Designing a minibinder for a DUF2620 domain-containing protein

The target is a DUF2620 domain-containing protein from the Terrabacteria group, and the starting design is a 74-residue helical minibinder.

Target: MRIVIGGQLGKQEIEQCIRSLNLPGVEVEILDDMQATMDIQSGRADYYLGACLTGGGGALAMAIALLGYGKCRALTEADEATIKAALDAGVKAFGFTPQLTSQVVPLLVGEMAGRK

Starting design: SEAETLSTLQMEAEMLLKAISYGIKNSDYPKLFKKLYNDLAEAVKNAGESPEKLFKVLVKFINIYASIMEKLEQ

Predicted complex (target, then binder):
Amino acid sequence: MRIVIGGQLGKQEIEQCIRSLNLPGVEVEILDDMQATMDIQSGRADYYLGACLTGGGGALAMAIALLGYGKCRALTEADEATIKAALDAGVKAFGFTPQLTSQVVPLLVGEMAGRK
Amino acid sequence: SEAETLSTLQMEAEMLLKAISYGIKNSDYPKLFKKLYNDLAEAVKNAGESPEKLFKVLVKFINIYASIMEKLEQ
Repeated sequence: MRIVIGGQLGKQEIEQCIRSLNLPGVEVEILDDMQATMDIQSGRADYYLGACLTGGGGALAMAIALLGYGKCRALTEADEATIKAALDAGVKAFGFTPQLTSQVVPLLVGEMAGRK
Repeated sequence: SEAETLSTLQMEAEMLLKAISYGIKNSDYPKLFKKLYNDLAEAVKNAGESPEKLFKVLVKFINIYASIMEKLEQ
């Protein structure tokens, strides 16, 4: 499973949070949003995570343009039921504020890994 | 710092403008996206170097953009 990181800030914090989970078969890379989104489109990456000061919508602007609205989800809290529903719906791109990184990333990536 | 916050918000504005410009080039509604682009660019200019004003502009236009994209997929 390959996760690509975009957004405008907190990219290294997201990367470090994912790596600290020590999940087998999880790869992570920081890319610019255009390349990250193209990697999702081509199947070279499985998920996009990004943070912006204005929240998940700001992090998702390019992903919405290239993947479509239905493949993107802004997260406003670290809620397991919300995350499971989004993954069941086929969401590939997740955006959130950087303050949520430590709460959202373990739950979101843990759920992604549990489905592989 | 406030300078880093302003710089980050300006980068978020540039990214939103780029996403909207894709709608100018790649949708059946180039006039709609061109108007949205110009309105955002004007609002960003009017916000100047105020992080508070720029934040409010971006939240507003992100919501408008997301709503348009949602509707166009229906």

The binder rests on helices 1 and 3. Helix 1 runs from the target's loop residues Q8, L9 and C52 to T54 along to its helical A61, M62, A65 and L66. Helix 3 stretches from target T54 to Y69 and G70. Every structure and binding effect here, however plausible, is computed rather than measured. Each candidate mutates the working design, meaning the best so far, and is compared with it.

1. Problem: Binder I62, in helix 3, packs against target T54, G57 and G58. Would you expect I62N to loosen the binder's hold? Solution: No, the predicted hold tightens. N62 hydrogen-bonds to target T54, while binder E12 shifts its packing from target C52 and L53 to T54 and G58. The threonine hydroxyl probably favors a polar partner over a hydrocarbon. I62N joins the working design.

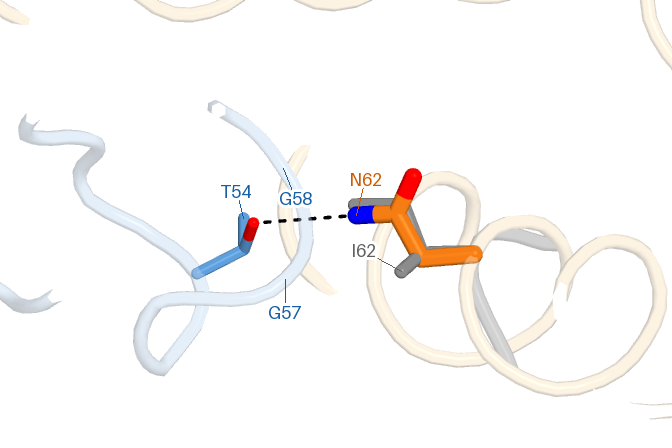
I62N beside target T54, G57 and G58, with the old side chain gray, the new one orange and target residues blue. Throughout, dashed lines are the polar contacts of just the one model drawn; the text goes by what most predictions agree on, which may be fewer bonds.

2. Problem: Binder A19, in helix 1, sits against target A61 and M62. Is A19I good or bad for predicted binding? Solution: Very bad. The model finds no reliable placement for the binder. The helices likely approach too closely here to admit a larger, branched side chain.

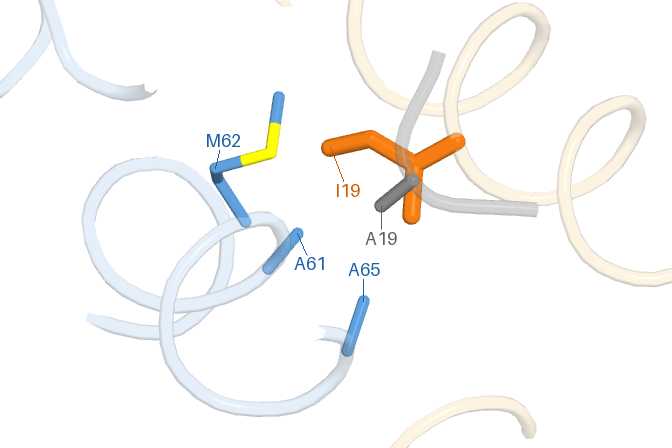
A19I with target A61, M62 and A65.

3. Problem: Binder E12, in helix 1, touches target Q8, T54 and G58 and hydrogen-bonds to T54. Is the E12L candidate expected to bind worse than the working design? Solution: Yes, far worse, with no convincing bound arrangement. Leucine's side chain cannot accept a hydrogen bond, which may leave this polar site unsatisfied.

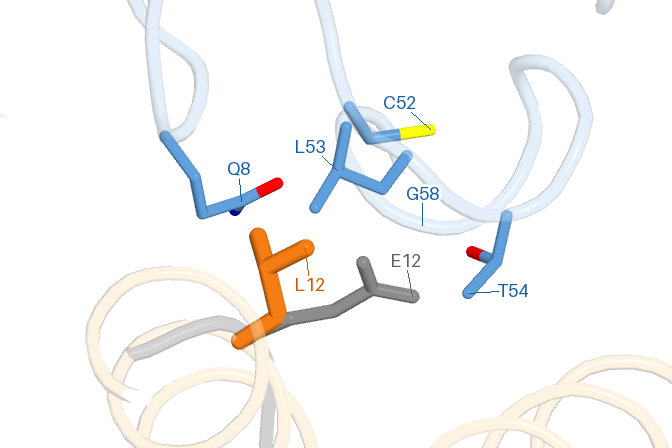
E12L overlaid on the earlier design's pose, with target Q8, C52, L53, T54 and G58.

4. Problem: Binder F55, in helix 3, leans on target T54. What's the verdict on F55L? Solution: Indifferent, with no real change in predicted binding. Leucine keeps the contact, so the aromatic ring seems unnecessary. Binder E12 trades target G58 for C52 and a hydrogen bond to the L53 backbone. The working design keeps F55.

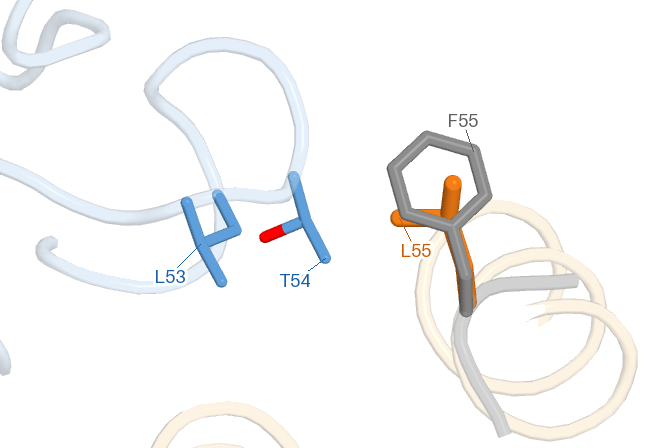
F55L near target L53 and T54.

5. Problem: Binder E12 reaches target Q8, T54 and G58. Would you expect E12N to loosen the hold? Solution: Yes, the modelled hold loosens greatly. N12 touches only target Q8. Asparagine is polar, but uncharged and probably too short to bond with T54 from here.

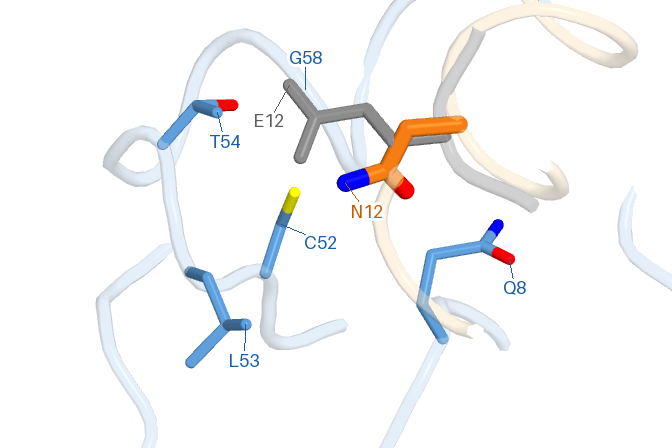
E12N with target Q8, C52, L53, T54 and G58.

6. Problem: Binder A66, in helix 3, meets target Y69. Is A66V good or bad for predicted binding? Solution: Neither. Valine still meets the tyrosine, and binder Y65 adds a hydrogen bond to the target's A61 backbone. There appears to be room for more bulk but little reward, and A66 stays.

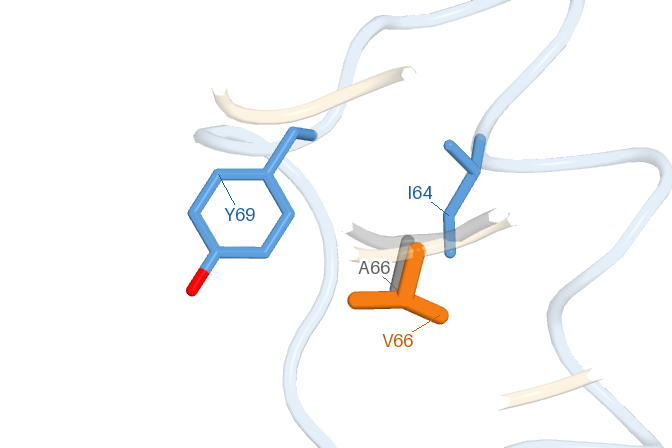
A66V near target I64 and Y69.

7. Problem: Binder E12 hydrogen-bonds to target T54 and packs on Q8 and G58. Is the E12T candidate worse at binding? Solution: Yes, it is predicted to be much worse, and its position on the target is uncertain. Threonine offers a hydroxyl, but presumably too near the helix to replace glutamate's carboxylate.

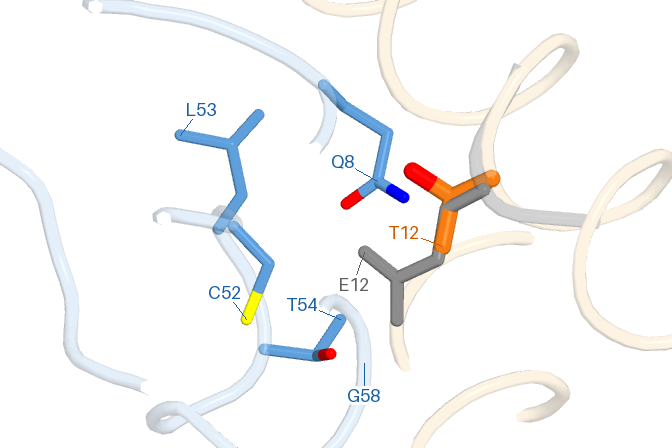
E12T overlaid on the earlier design's pose, with target Q8, C52, L53, T54 and G58.

8. Problem: Binder N62, in helix 3, hydrogen-bonds to target T54. What's the verdict on N62L? Solution: Unfavorable, with weaker predicted binding. Leucine packs against target T54, G57 and G58 as isoleucine did, and binder E12 returns to target C52 and L53. Both hydrophobic residues trail asparagine, suggesting that its hydrogen bond is worth more than their packing. N62 stays.

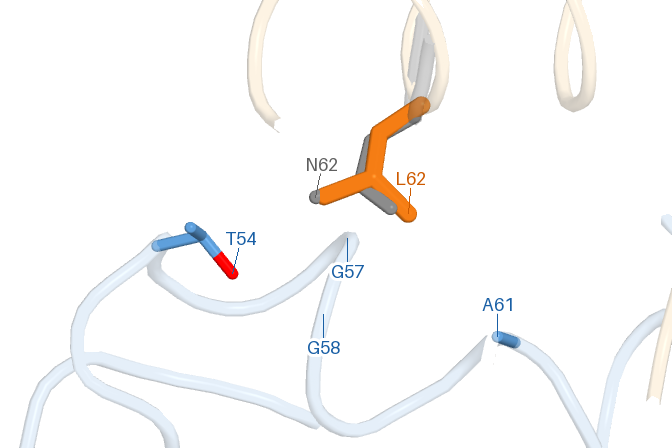
N62L with target T54, G57, G58 and A61.

9. Problem: Binder E70, in helix 3, lies against target Y69. Would you expect E70A to loosen the hold? Solution: No, the computed hold is essentially unchanged. Alanine still touches Y69, so the contact probably depends on atoms near the backbone rather than the charge. The mutation is not kept.

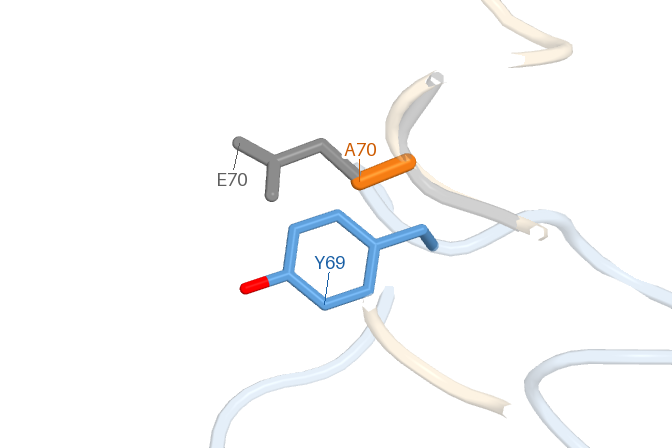
E70A beside target Y69.

10. Problem: Binder E12 contacts target Q8 and G58 and bonds to T54. Is E12D good or bad for predicted binding? Solution: Very bad. D12 retains Q8 and G58 but loses T54, and binder T8, V59 and Y65 also shed contacts. Aspartate has the same charge on a chain one carbon shorter, so reach appears crucial.

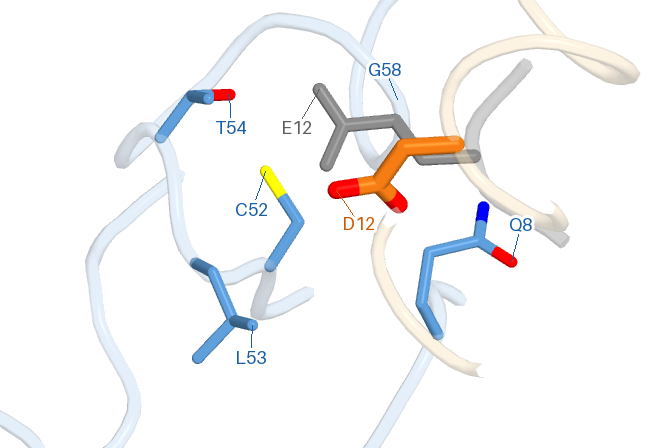
E12D with target Q8, C52, L53, T54 and G58.

11. Problem: Binder L16, in helix 1, only grazes target A61. Is the L16A candidate worse at binding? Solution: No, the predictions are comparable. Alanine grazes A61 too, and binder Y65 gains a hydrogen bond to that residue's backbone. Leucine seems to contribute little here, though it stays in the working design.

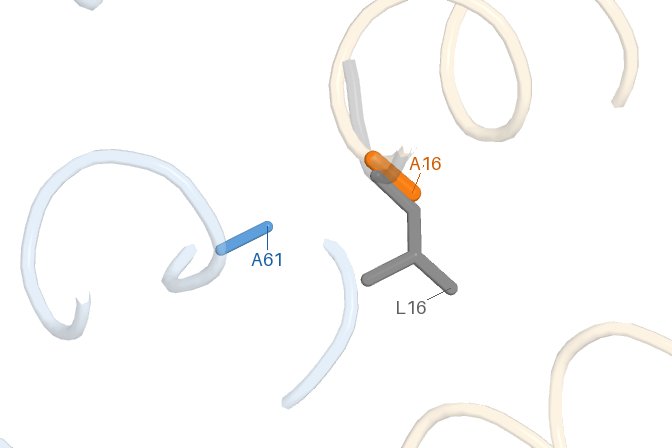
L16A beside target A61.

12. Problem: Binder M69, in helix 3, packs against target I64. What's the verdict on M69A? Solution: Indifferent, as modelled binding hardly changes. Alanine only brushes target I64 and Y69, implying that methionine's packing is dispensable. The mutation is not adopted.

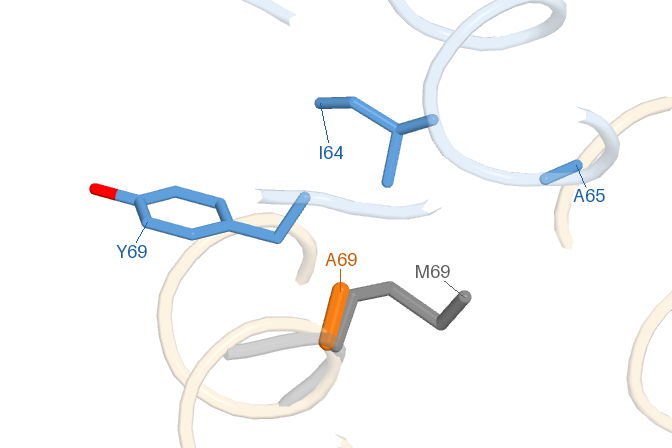
M69A with target I64, A65 and Y69.

13. Problem: Binder L58, in helix 3, now makes only faint contact with target T54. Would you expect L58A to loosen the hold? Solution: No, the predicted hold is about the same. The contact stays faint, so there was probably little to lose. Binder E12 shifts as it did with F55L, and the working design is unchanged.

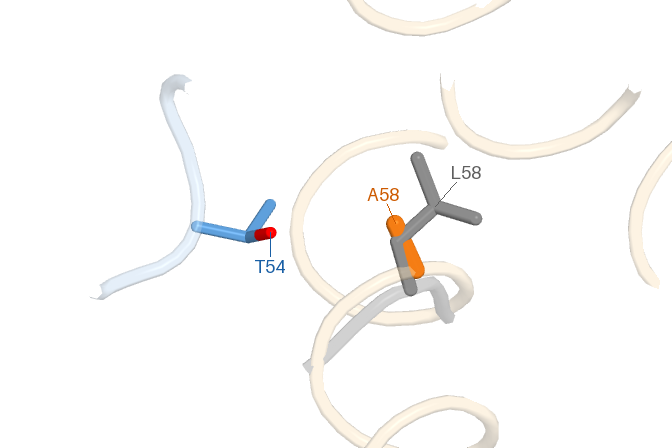
L58A beside target T54.

14. Problem: Binder T5, early in helix 1, skims target L53. Is T5E good or bad for predicted binding? Solution: Neither. Glutamate also just skims L53, and its charge likely points into solvent at the interface's edge. T5 stays.

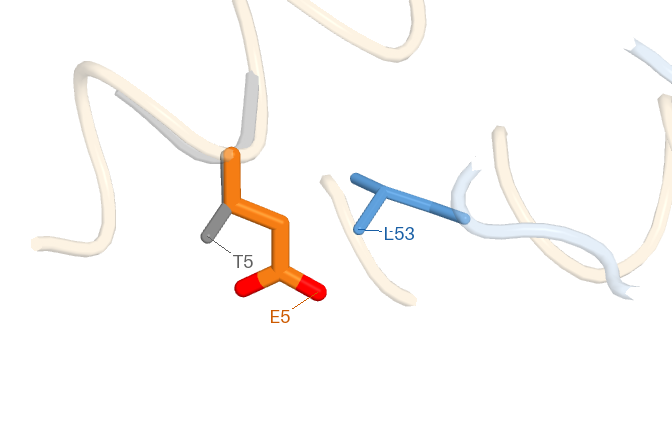
T5E beside target L53.

15. Problem: Binder E70 rests on target Y69. Is the E70L candidate worse at binding? Solution: No, it is comparable in the model. Leucine keeps the contact, while binder E12 picks up target C52 and the L53 backbone. Glutamate, alanine and leucine all serve alike, so the position appears permissive. E70 stays.

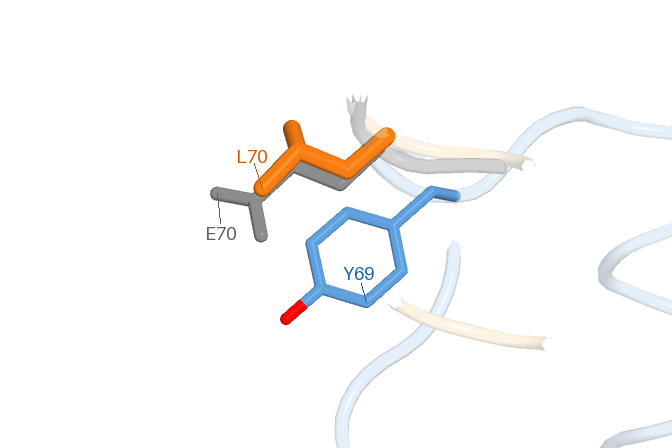
E70L beside target Y69.

16. Problem: Binder E12 sits among target Q8, T54 and G58, bonding to T54. What's the verdict on E12Y? Solution: Strongly unfavorable, with far weaker predicted binding and no trustworthy bound structure. Tyrosine has length and a hydroxyl, but its rigid, uncharged ring probably cannot follow glutamate's path.

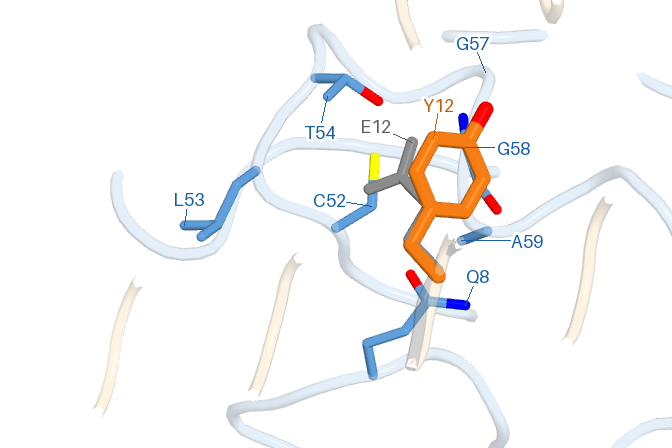
E12Y overlaid on the earlier design's pose, with target Q8, C52 to T54 and G57 to A59.

17. Problem: Binder L9, in helix 1, packs against target L53. Would you expect L9I to loosen the hold? Solution: Yes, it loosens in the prediction. Isoleucine still touches L53, so the contacts do not explain the loss. Branching nearer the backbone may suit the helix or the fit less well. L9 stays.

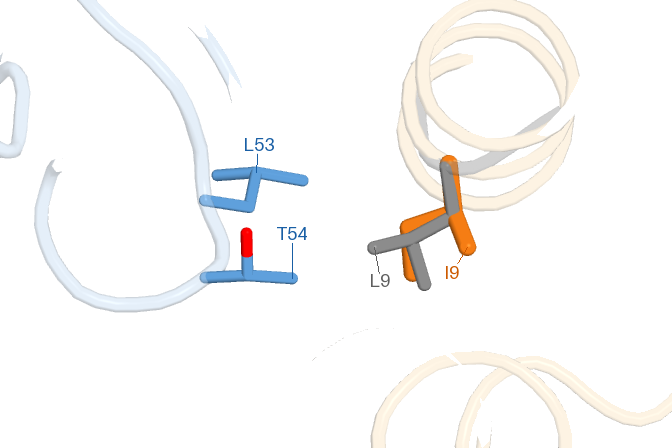
L9I near target L53 and T54.

18. Problem: Binder G23, in helix 1, has no consistent contact with the target. Is G23L good or bad for predicted binding? Solution: Good. L23 packs against target A65, binder L16 settles onto target A61, and binder Y65 hydrogen-bonds to the A61 backbone. Leucine likely covers an open hydrophobic patch, and it also favors a helix more than glycine does. G23L is carried forward.

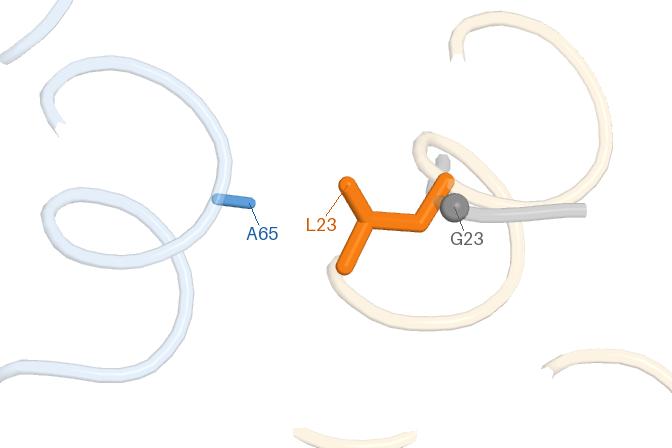
G23L beside target A65.

The best design overall combines I62N and G23L. It has a confidently modelled interface and is predicted to bind far better than the start.

Final design: SEAETLSTLQMEAEMLLKAISYLIKNSDYPKLFKKLYNDLAEAVKNAGESPEKLFKVLVKFNNIYASIMEKLEQ

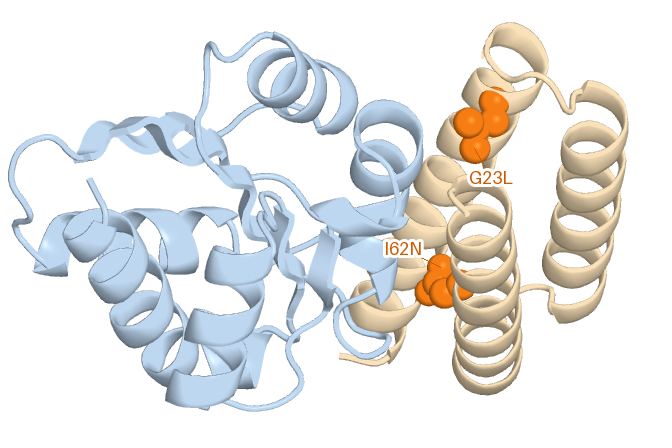
The final complex, with the target pale blue, the binder pale orange and the side chains that differ from the start as orange spheres.

What does this target want from a binder? The predictions favor polar partners for target T54: glutamate at binder position 12, apparently for its reach and hydrogen bonding, and asparagine at 62. Around these they favor hydrophobic side chains of suitable shape, with leucine at 9 against target L53, a small alanine at 19 against A61 and M62, and leucine at 23 over A65.

Binder positions 5, 16, 55, 58, 66, 69 and 70 tolerate the individual mutations tried, without a clear gain. Binder T8, M15, Y22, V59, Y65 and E73 also make contacts, but their importance is untested. The predictions argue against replacing E12, even with aspartate, and against isoleucine at 9 or 19 and isoleucine or leucine at 62.